# Reading a minibinder interface on a DUF3349 protein

The target is a DUF3349 domain-containing protein from a Gammaproteobacteria bacterium, possibly just one domain of it.

Target sequence: MSNTQNSELERRVDEVLFYIWDPFGFKGEPFARTEYRNYVEEVLNCLQDAKSANELTALLIDIVENRMGLVFSPEKSQTVGKLLFRHKKTIESET

Starting binder, 90 residues: SREEAIERAKGIAIDILKEIVKENPNLSLNELFRLFRKRYKGMPKEYRHELAKVLIKLYKEAGGDLEKFHRKLMEILNREYNEYVRELRQ

In silico complex, binder last:
């Protein structure tokens, strides 16, 4: 994956975690824009090595349950994991 | 027994949160959660979820203003601690 492709994937991860996953329930409030930023690198690293969406789903669930300590829909984390994996595949298919 | 475990957990959590906030005066919500989890891994799941809801609520009420968030958090922690200590003396 090129530097340009990796930068675009990172941007999409950052957006997906804040606008779509959002386990804290910030609902896009600008003051909270950076609250998930600490997870972006780890999610990106997992995503780059992932062979399936399941790895992303497992990571997202682990973050919510063990680092945040929240009750949050595992189904929502699965949907987000699938979305992230689809973004990776779409970017990889670009020539 | 489960009620007793939750009350013990509350006392421990209050002490740890006070220490974290005093040592780290401008933590974001995420940083506070991370440091707290490192220092108290054995917290009962039920209280962990309740605490998380309180912290999120305070942060939203502060509109992300870290000084205001920490001030509000310390006010609650001090009130809860004083009540906890008072109950122990009875």

The target's site includes loop residues Phe24, Gly25, Phe26 and Phe31, helical Glu35 and Tyr39, and a stretch from Glu65 to Val71 where helix gives way to loop. All structures here, and all gains, losses and ties, are computed estimates rather than measurements.

Mutations are always in the binder. Each mutant is built from and compared with the reference, the best design so far.

## Helices 2 and 3 at the target's aromatic loop

Glu31, in helix 2, has no steady target contact. How does mutating glutamate 31 to threonine alter the interaction?

The predicted interaction is essentially unaltered, and the reference stays. Thr31 makes no steady contact either, which probably explains the tie despite small shifts nearby.

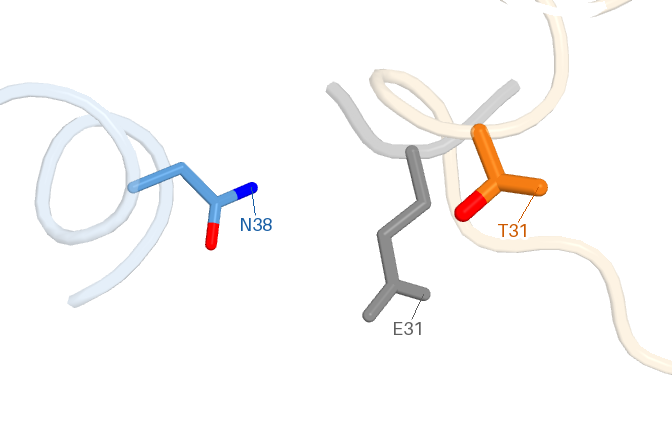
Glutamate 31 to threonine near target Asn38, with the old side chain gray, the new one orange and target residues blue. Each close-up shows one of several predicted models, with close polar atoms joined by dashes; the text counts only contacts that most of the models share.

Leu29, in helix 2, packs against target Phe24 and Phe26. Should leucine 29 to serine keep, gain or lose binding?

It is predicted to lose heavily, with no reliable placement on the target. A small polar serine probably cannot cover the aromatic rings as leucine does.

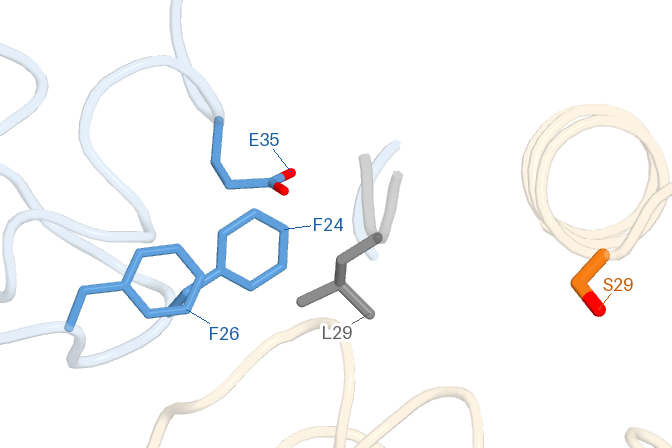
Leucine 29 to serine, with target Phe24, Phe26 and Glu35.

Tyr59, in helix 3, rests on target Phe26, Phe31 and Glu35 and hydrogen-bonds to that glutamate; loop residue Gly63 grazes target Phe31. Does tyrosine 59 to arginine with glycine 63 to glutamine send binding up, down or flat?

Far down, in a prediction that finds no convincing complex. Charge among the aromatic rings or bulk in the loop could be responsible.

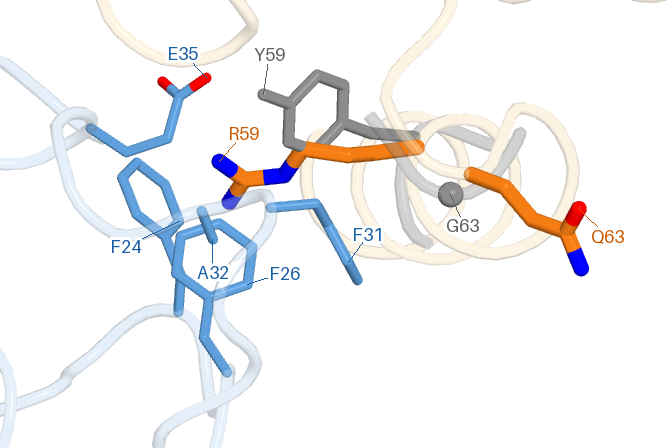
Tyrosine 59 to arginine and glycine 63 to glutamine, with target Phe26, Phe31 and Glu35.

Beside Leu29 and its aromatic contacts, binder Asn30 hydrogen-bonds to target Glu35 through its backbone, and both bonds to and packs against target Tyr39. What do leucine 29 to glutamine and asparagine 30 to leucine do to the interaction?

The predicted interaction is greatly diminished, and the binding geometry becomes uncertain. Swapping the polar and nonpolar positions plausibly mismatches both.

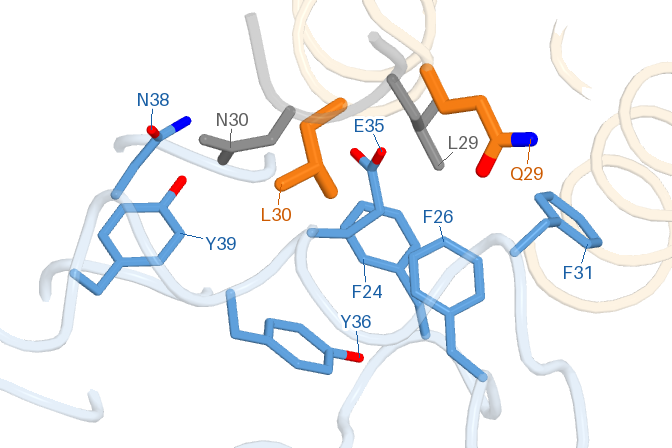
Leucine 29 to glutamine and asparagine 30 to leucine, with target Phe24, Phe26 and Tyr39.

Ala52, in helix 3, only brushes target Met68, Gly69 and Leu70, while Tyr59 lies against target Phe26, Phe31 and Glu35. Would alanine 52 to serine with tyrosine 59 to phenylalanine keep, gain or lose binding?

A large gain is predicted, and this mutant becomes the reference. Ser52 hydrogen-bonds to the backbone of target Met68. Phe59 keeps the packing without tyrosine's hydrogen bond. The binder's Leu29 backbone now bonds to target Glu35, while binder Asn30 loses its bond to target Tyr39. This pair alone cannot apportion the credit.

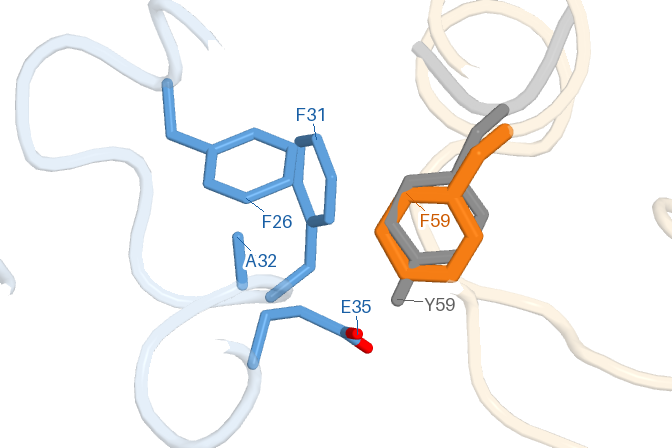
Tyrosine 59 to phenylalanine, with target Phe26, Phe31 and Glu35.

Leu29 now contacts target Phe24 and Glu35, and binder Glu31 grazes target Asn38. Is binding up, down or flat with leucine 29 to phenylalanine and glutamate 31 to lysine?

Down, as modelled. Phe29 packs against target Phe24, Phe26 and Glu35, Lys31 has no steady partner, and binder Lys60 loses its bond to the target Phe24 backbone. The larger ring may shift the fit, though the charge reversal could also matter.

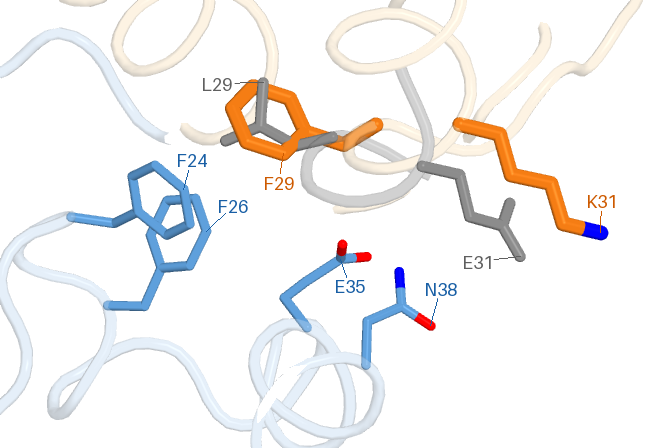
Leucine 29 to phenylalanine and glutamate 31 to lysine, with target Phe24, Phe26 and Asn38.

In helix 3, Ile56 packs against target Phe24 and Leu70. Binder Lys60 bonds to the backbone of target Phe24 and Gly25 and lies along target Phe26. How do isoleucine 56 to tyrosine and lysine 60 to isoleucine affect the interaction?

It is predicted to weaken sharply, leaving no dependable arrangement. Tyrosine may crowd the interface, and isoleucine cannot supply lysine's hydrogen bonds.

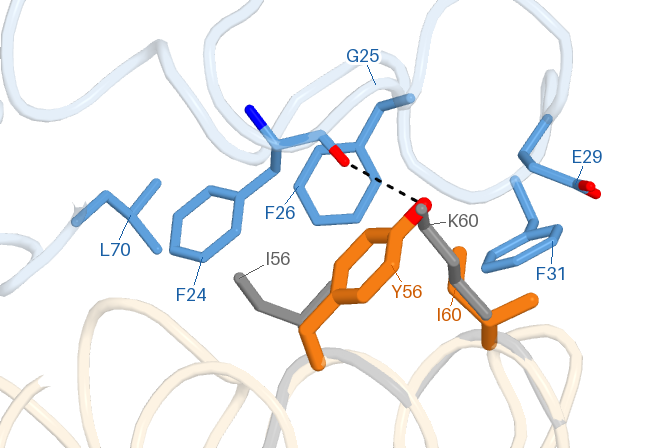
Isoleucine 56 to tyrosine and lysine 60 to isoleucine, with target Phe24, Gly25 and Leu70.

## Outside the contact surface

Neither Arg39 in helix 2 nor Asn78 in helix 4 steadily touches the target. Will arginine 39 to valine with asparagine 78 to alanine keep, gain or lose binding?

The prediction is a severe loss, without a trustworthy complex. Contacts do not explain it; the binder's own fold may be affected.

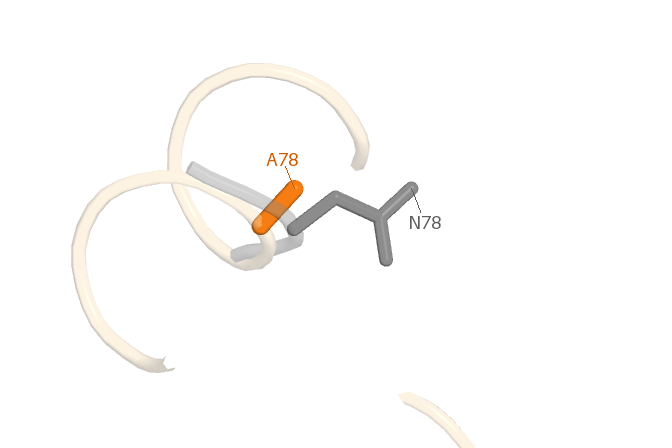
Asparagine 78 to alanine, with no target residue close enough to draw.

## Helix 3 and the neighboring Leu29

His49, in helix 3, packs against target Leu70 and Val71. Up, down or flat for histidine 49 to phenylalanine?

Predicted binding goes down. Phe49 keeps both contacts and adds target Gly69, so contacts alone do not explain the loss. Its larger rigid ring may fit less comfortably.

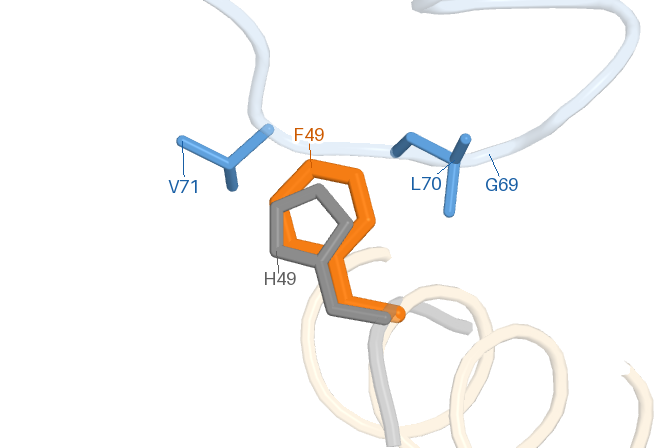
Histidine 49 to phenylalanine, with target Gly69, Leu70 and Val71.

Ser52 hydrogen-bonds to the target Met68 backbone. How does serine 52 to alanine change the interaction?

The modelled interaction is diminished. Ala52 merely skims target Met68, Gly69 and Leu70. This isolated reversal shows that serine contributes to the earlier gain, probably through its hydroxyl.

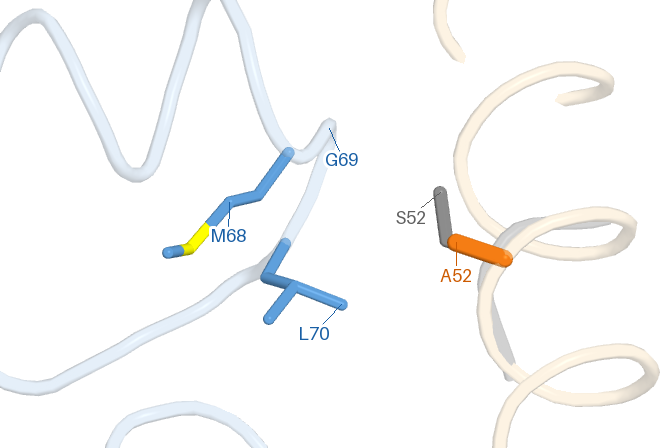
Serine 52 to alanine, with target Met68, Gly69 and Leu70.

Leu29 touches target Phe24 and Glu35, while Arg48, in helix 3, leans on target Gly69. Should leucine 29 to alanine with arginine 48 to alanine keep, gain or lose binding?

It is expected to lose binding. Ala29 scarcely reaches target Glu35, and Ala48 scarcely reaches target Gly69. Binder Ser28 and Asn30 find new hydrogen bonds, but these apparently cannot offset the missing packing, including that of binder Phe33 on target Phe24.

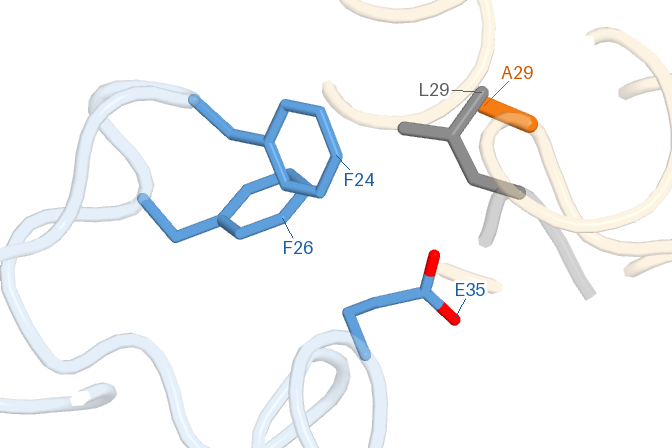
Leucine 29 to alanine, with target Phe24, Phe26 and Glu35.

Phe59 packs against target Phe26, Phe31 and Glu35, and binder Lys60 bonds to the target Phe24 and Gly25 backbone. Which way does binding go with phenylalanine 59 to tyrosine and lysine 60 to serine?

Far down, by prediction. Tyr59 keeps the packing and regains its bond to target Glu35, but Ser60 loses the backbone bonds and only grazes target Phe26 and Phe31. Losing lysine's reach is a plausible cause, though it is not isolated.

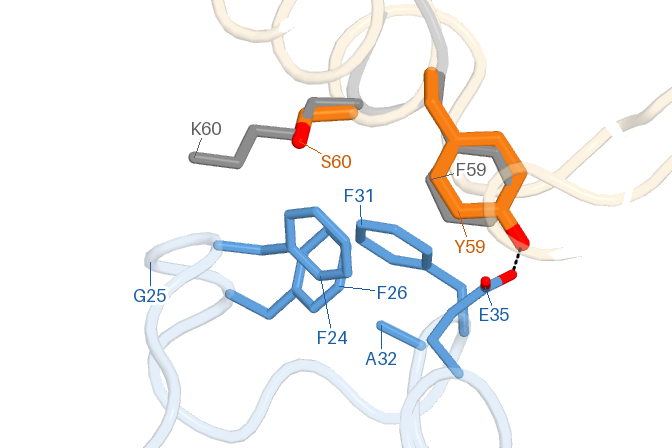
Phenylalanine 59 to tyrosine and lysine 60 to serine, with target Gly25, Phe26 and Glu35.

Leu29 and Phe59 together cover target Phe24, Phe26 and Phe31. What happens to the interaction with leucine 29 to alanine and phenylalanine 59 to valine?

It is greatly diminished in the model, which cannot place the binder with confidence. Both replacements are nonpolar but probably too short to cover the rings.

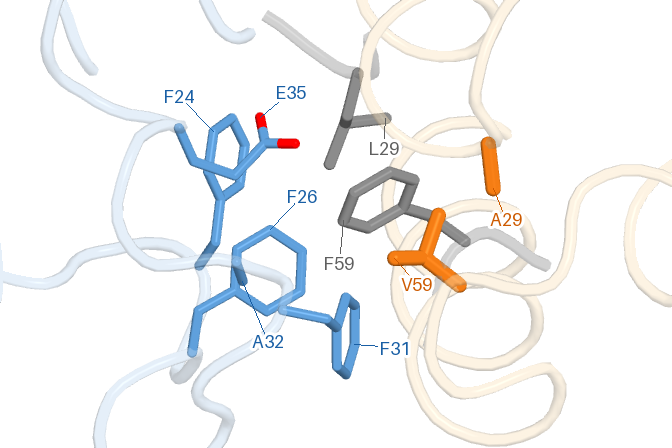
Leucine 29 to alanine and phenylalanine 59 to valine, with target Phe24, Phe26 and Phe31.

Phe59 sits against target Phe26, Phe31 and Glu35. Would phenylalanine 59 to serine alone keep, gain or lose binding?

A large loss is predicted. Ser59 hardly reaches the two rings, and binder Leu29 and Asn30 each lose a hydrogen bond to target Glu35. The aromatic side chain seems to support neighboring contacts as well as its own.

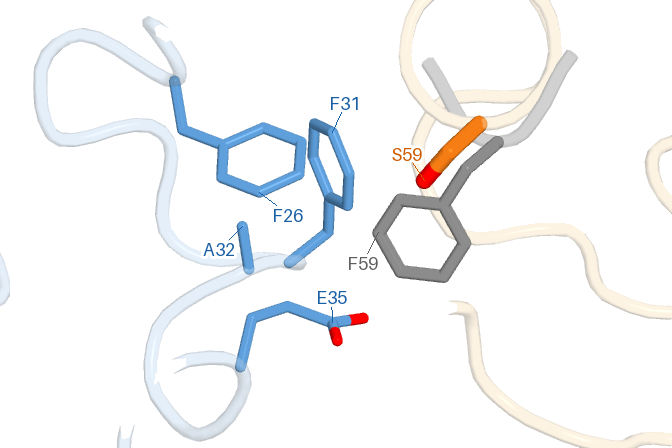
Phenylalanine 59 to serine, with target Phe26, Phe31 and Glu35.

Leu29 meets target Phe24 and Glu35, while binder His49 meets target Leu70 and Val71. Up, down or flat for leucine 29 to tryptophan with histidine 49 to serine?

Down, according to the model. Trp29 packs against target Phe24 and Phe26 and bonds to target Glu35, but binder Asn30 loses its hold on that glutamate. Ser49 only skims its target loop. Crowding at one position or lost packing at the other could be responsible.

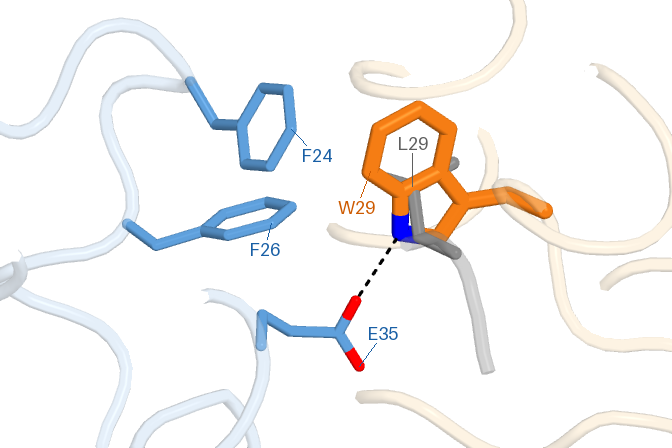
Leucine 29 to tryptophan, with target Phe24, Phe26 and Glu35.

## Helix 3 along the target's Met68 to Val71 stretch

Arg48 rests on target Gly69. How does arginine 48 to lysine alter the interaction?

The computed interaction is about the same, so the reference keeps arginine. Lys48 makes the same contact, suggesting that either long, positive side chain serves.

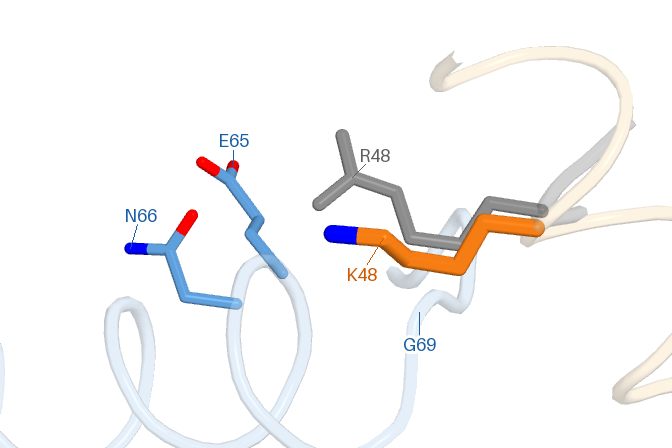
Arginine 48 to lysine, with target Glu65, Asn66 and Gly69.

Glu31 grazes target Asn38, and binder Ser52 bonds to the target Met68 backbone. Will glutamate 31 to glutamine with serine 52 to histidine keep, gain or lose binding?

It is predicted to lose a great deal. Gln31 has no steady contact. His52 keeps the bond and adds packing on target Met68, yet binder Leu29 loses target Phe24, and both it and Asn30 lose backbone bonds to target Glu35. Since position 31 tolerates threonine, histidine's bulk is the likelier cause.

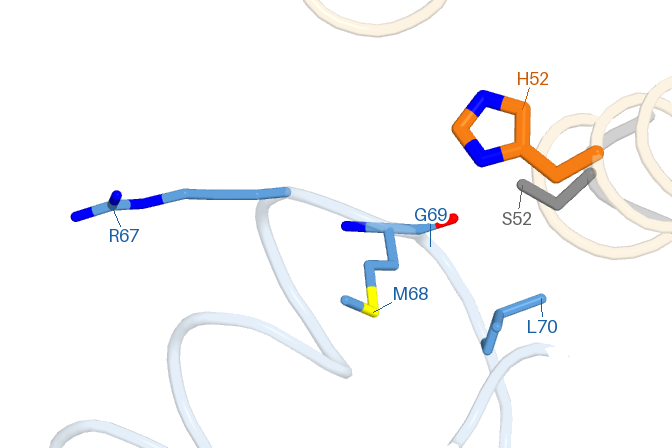
Serine 52 to histidine, with target Arg67, Met68, Gly69 and Leu70.

His49 lies against target Leu70 and Val71. Does histidine 49 to methionine move binding up, down or flat?

Far up, in the prediction, and this mutant becomes the reference. Met49 packs against target Val71 alone. Binder Asn30 gives up some contact with target Glu35 but gains target Phe24 and Tyr39, while binder Arg37 loses its bond to the target Asn66 backbone. Flexible methionine may let the helices settle better than either ring does.

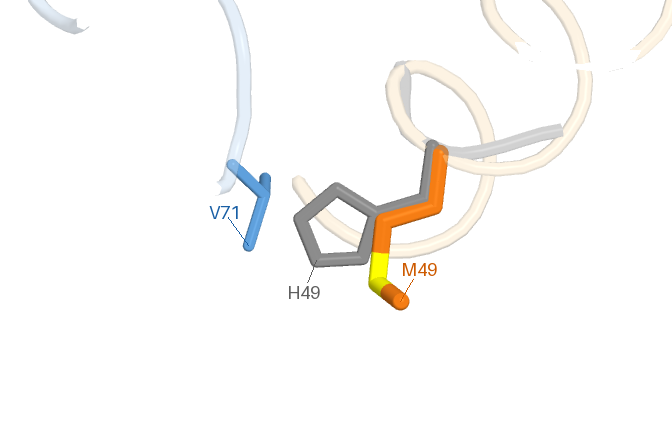
Histidine 49 to methionine, with target Val71.

## What this target wants

The best design carries histidine 49 to methionine, alanine 52 to serine and tyrosine 59 to phenylalanine. It has a confidently modelled interface and is predicted to bind far better than the start.

Final sequence: SREEAIERAKGIAIDILKEIVKENPNLSLNELFRLFRKRYKGMPKEYRMELSKVLIKLFKEAGGDLEKFHRKLMEILNREYNEYVRELRQ

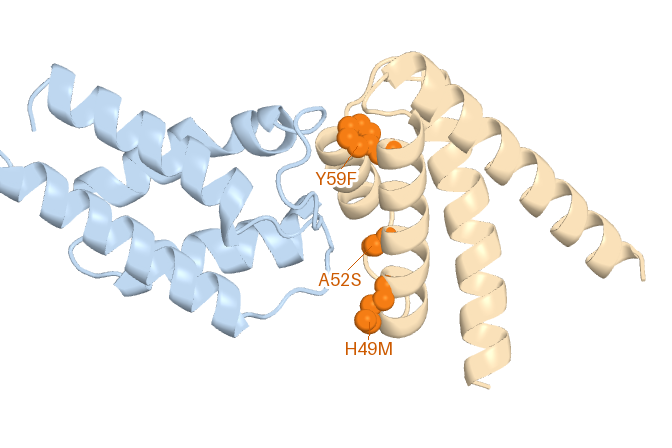
The final complex, with the target pale blue, the binder pale orange and side chains differing from the start as orange spheres.

The predictions favor nonpolar cover for target Phe24, Phe26 and Phe31: leucine at binder position 29 and an aromatic ring at 59, supported by Phe33 and Ile56. Around this core, they favor keeping binder Asn30 against target Glu35 and Tyr39, and Lys60 within reach of the target Gly25 backbone, although neither is mutated alone.

Along the target's other stretch, they favor flexible methionine at binder position 49 and small, polar serine at 52, though serine's hydrogen bond is not among the final model's main contacts. Binder Arg37 and Lys45 also touch this stretch. Position 31 tolerates threonine, and 48 tolerates lysine.

They disfavor shrinking binder residues 29 or 59, phenylalanine at 49, and the tested pairs that add bulk at 29, 52 or 56. Extra contacts do not guarantee better predicted binding, and mutations outside the interface are not automatically safe.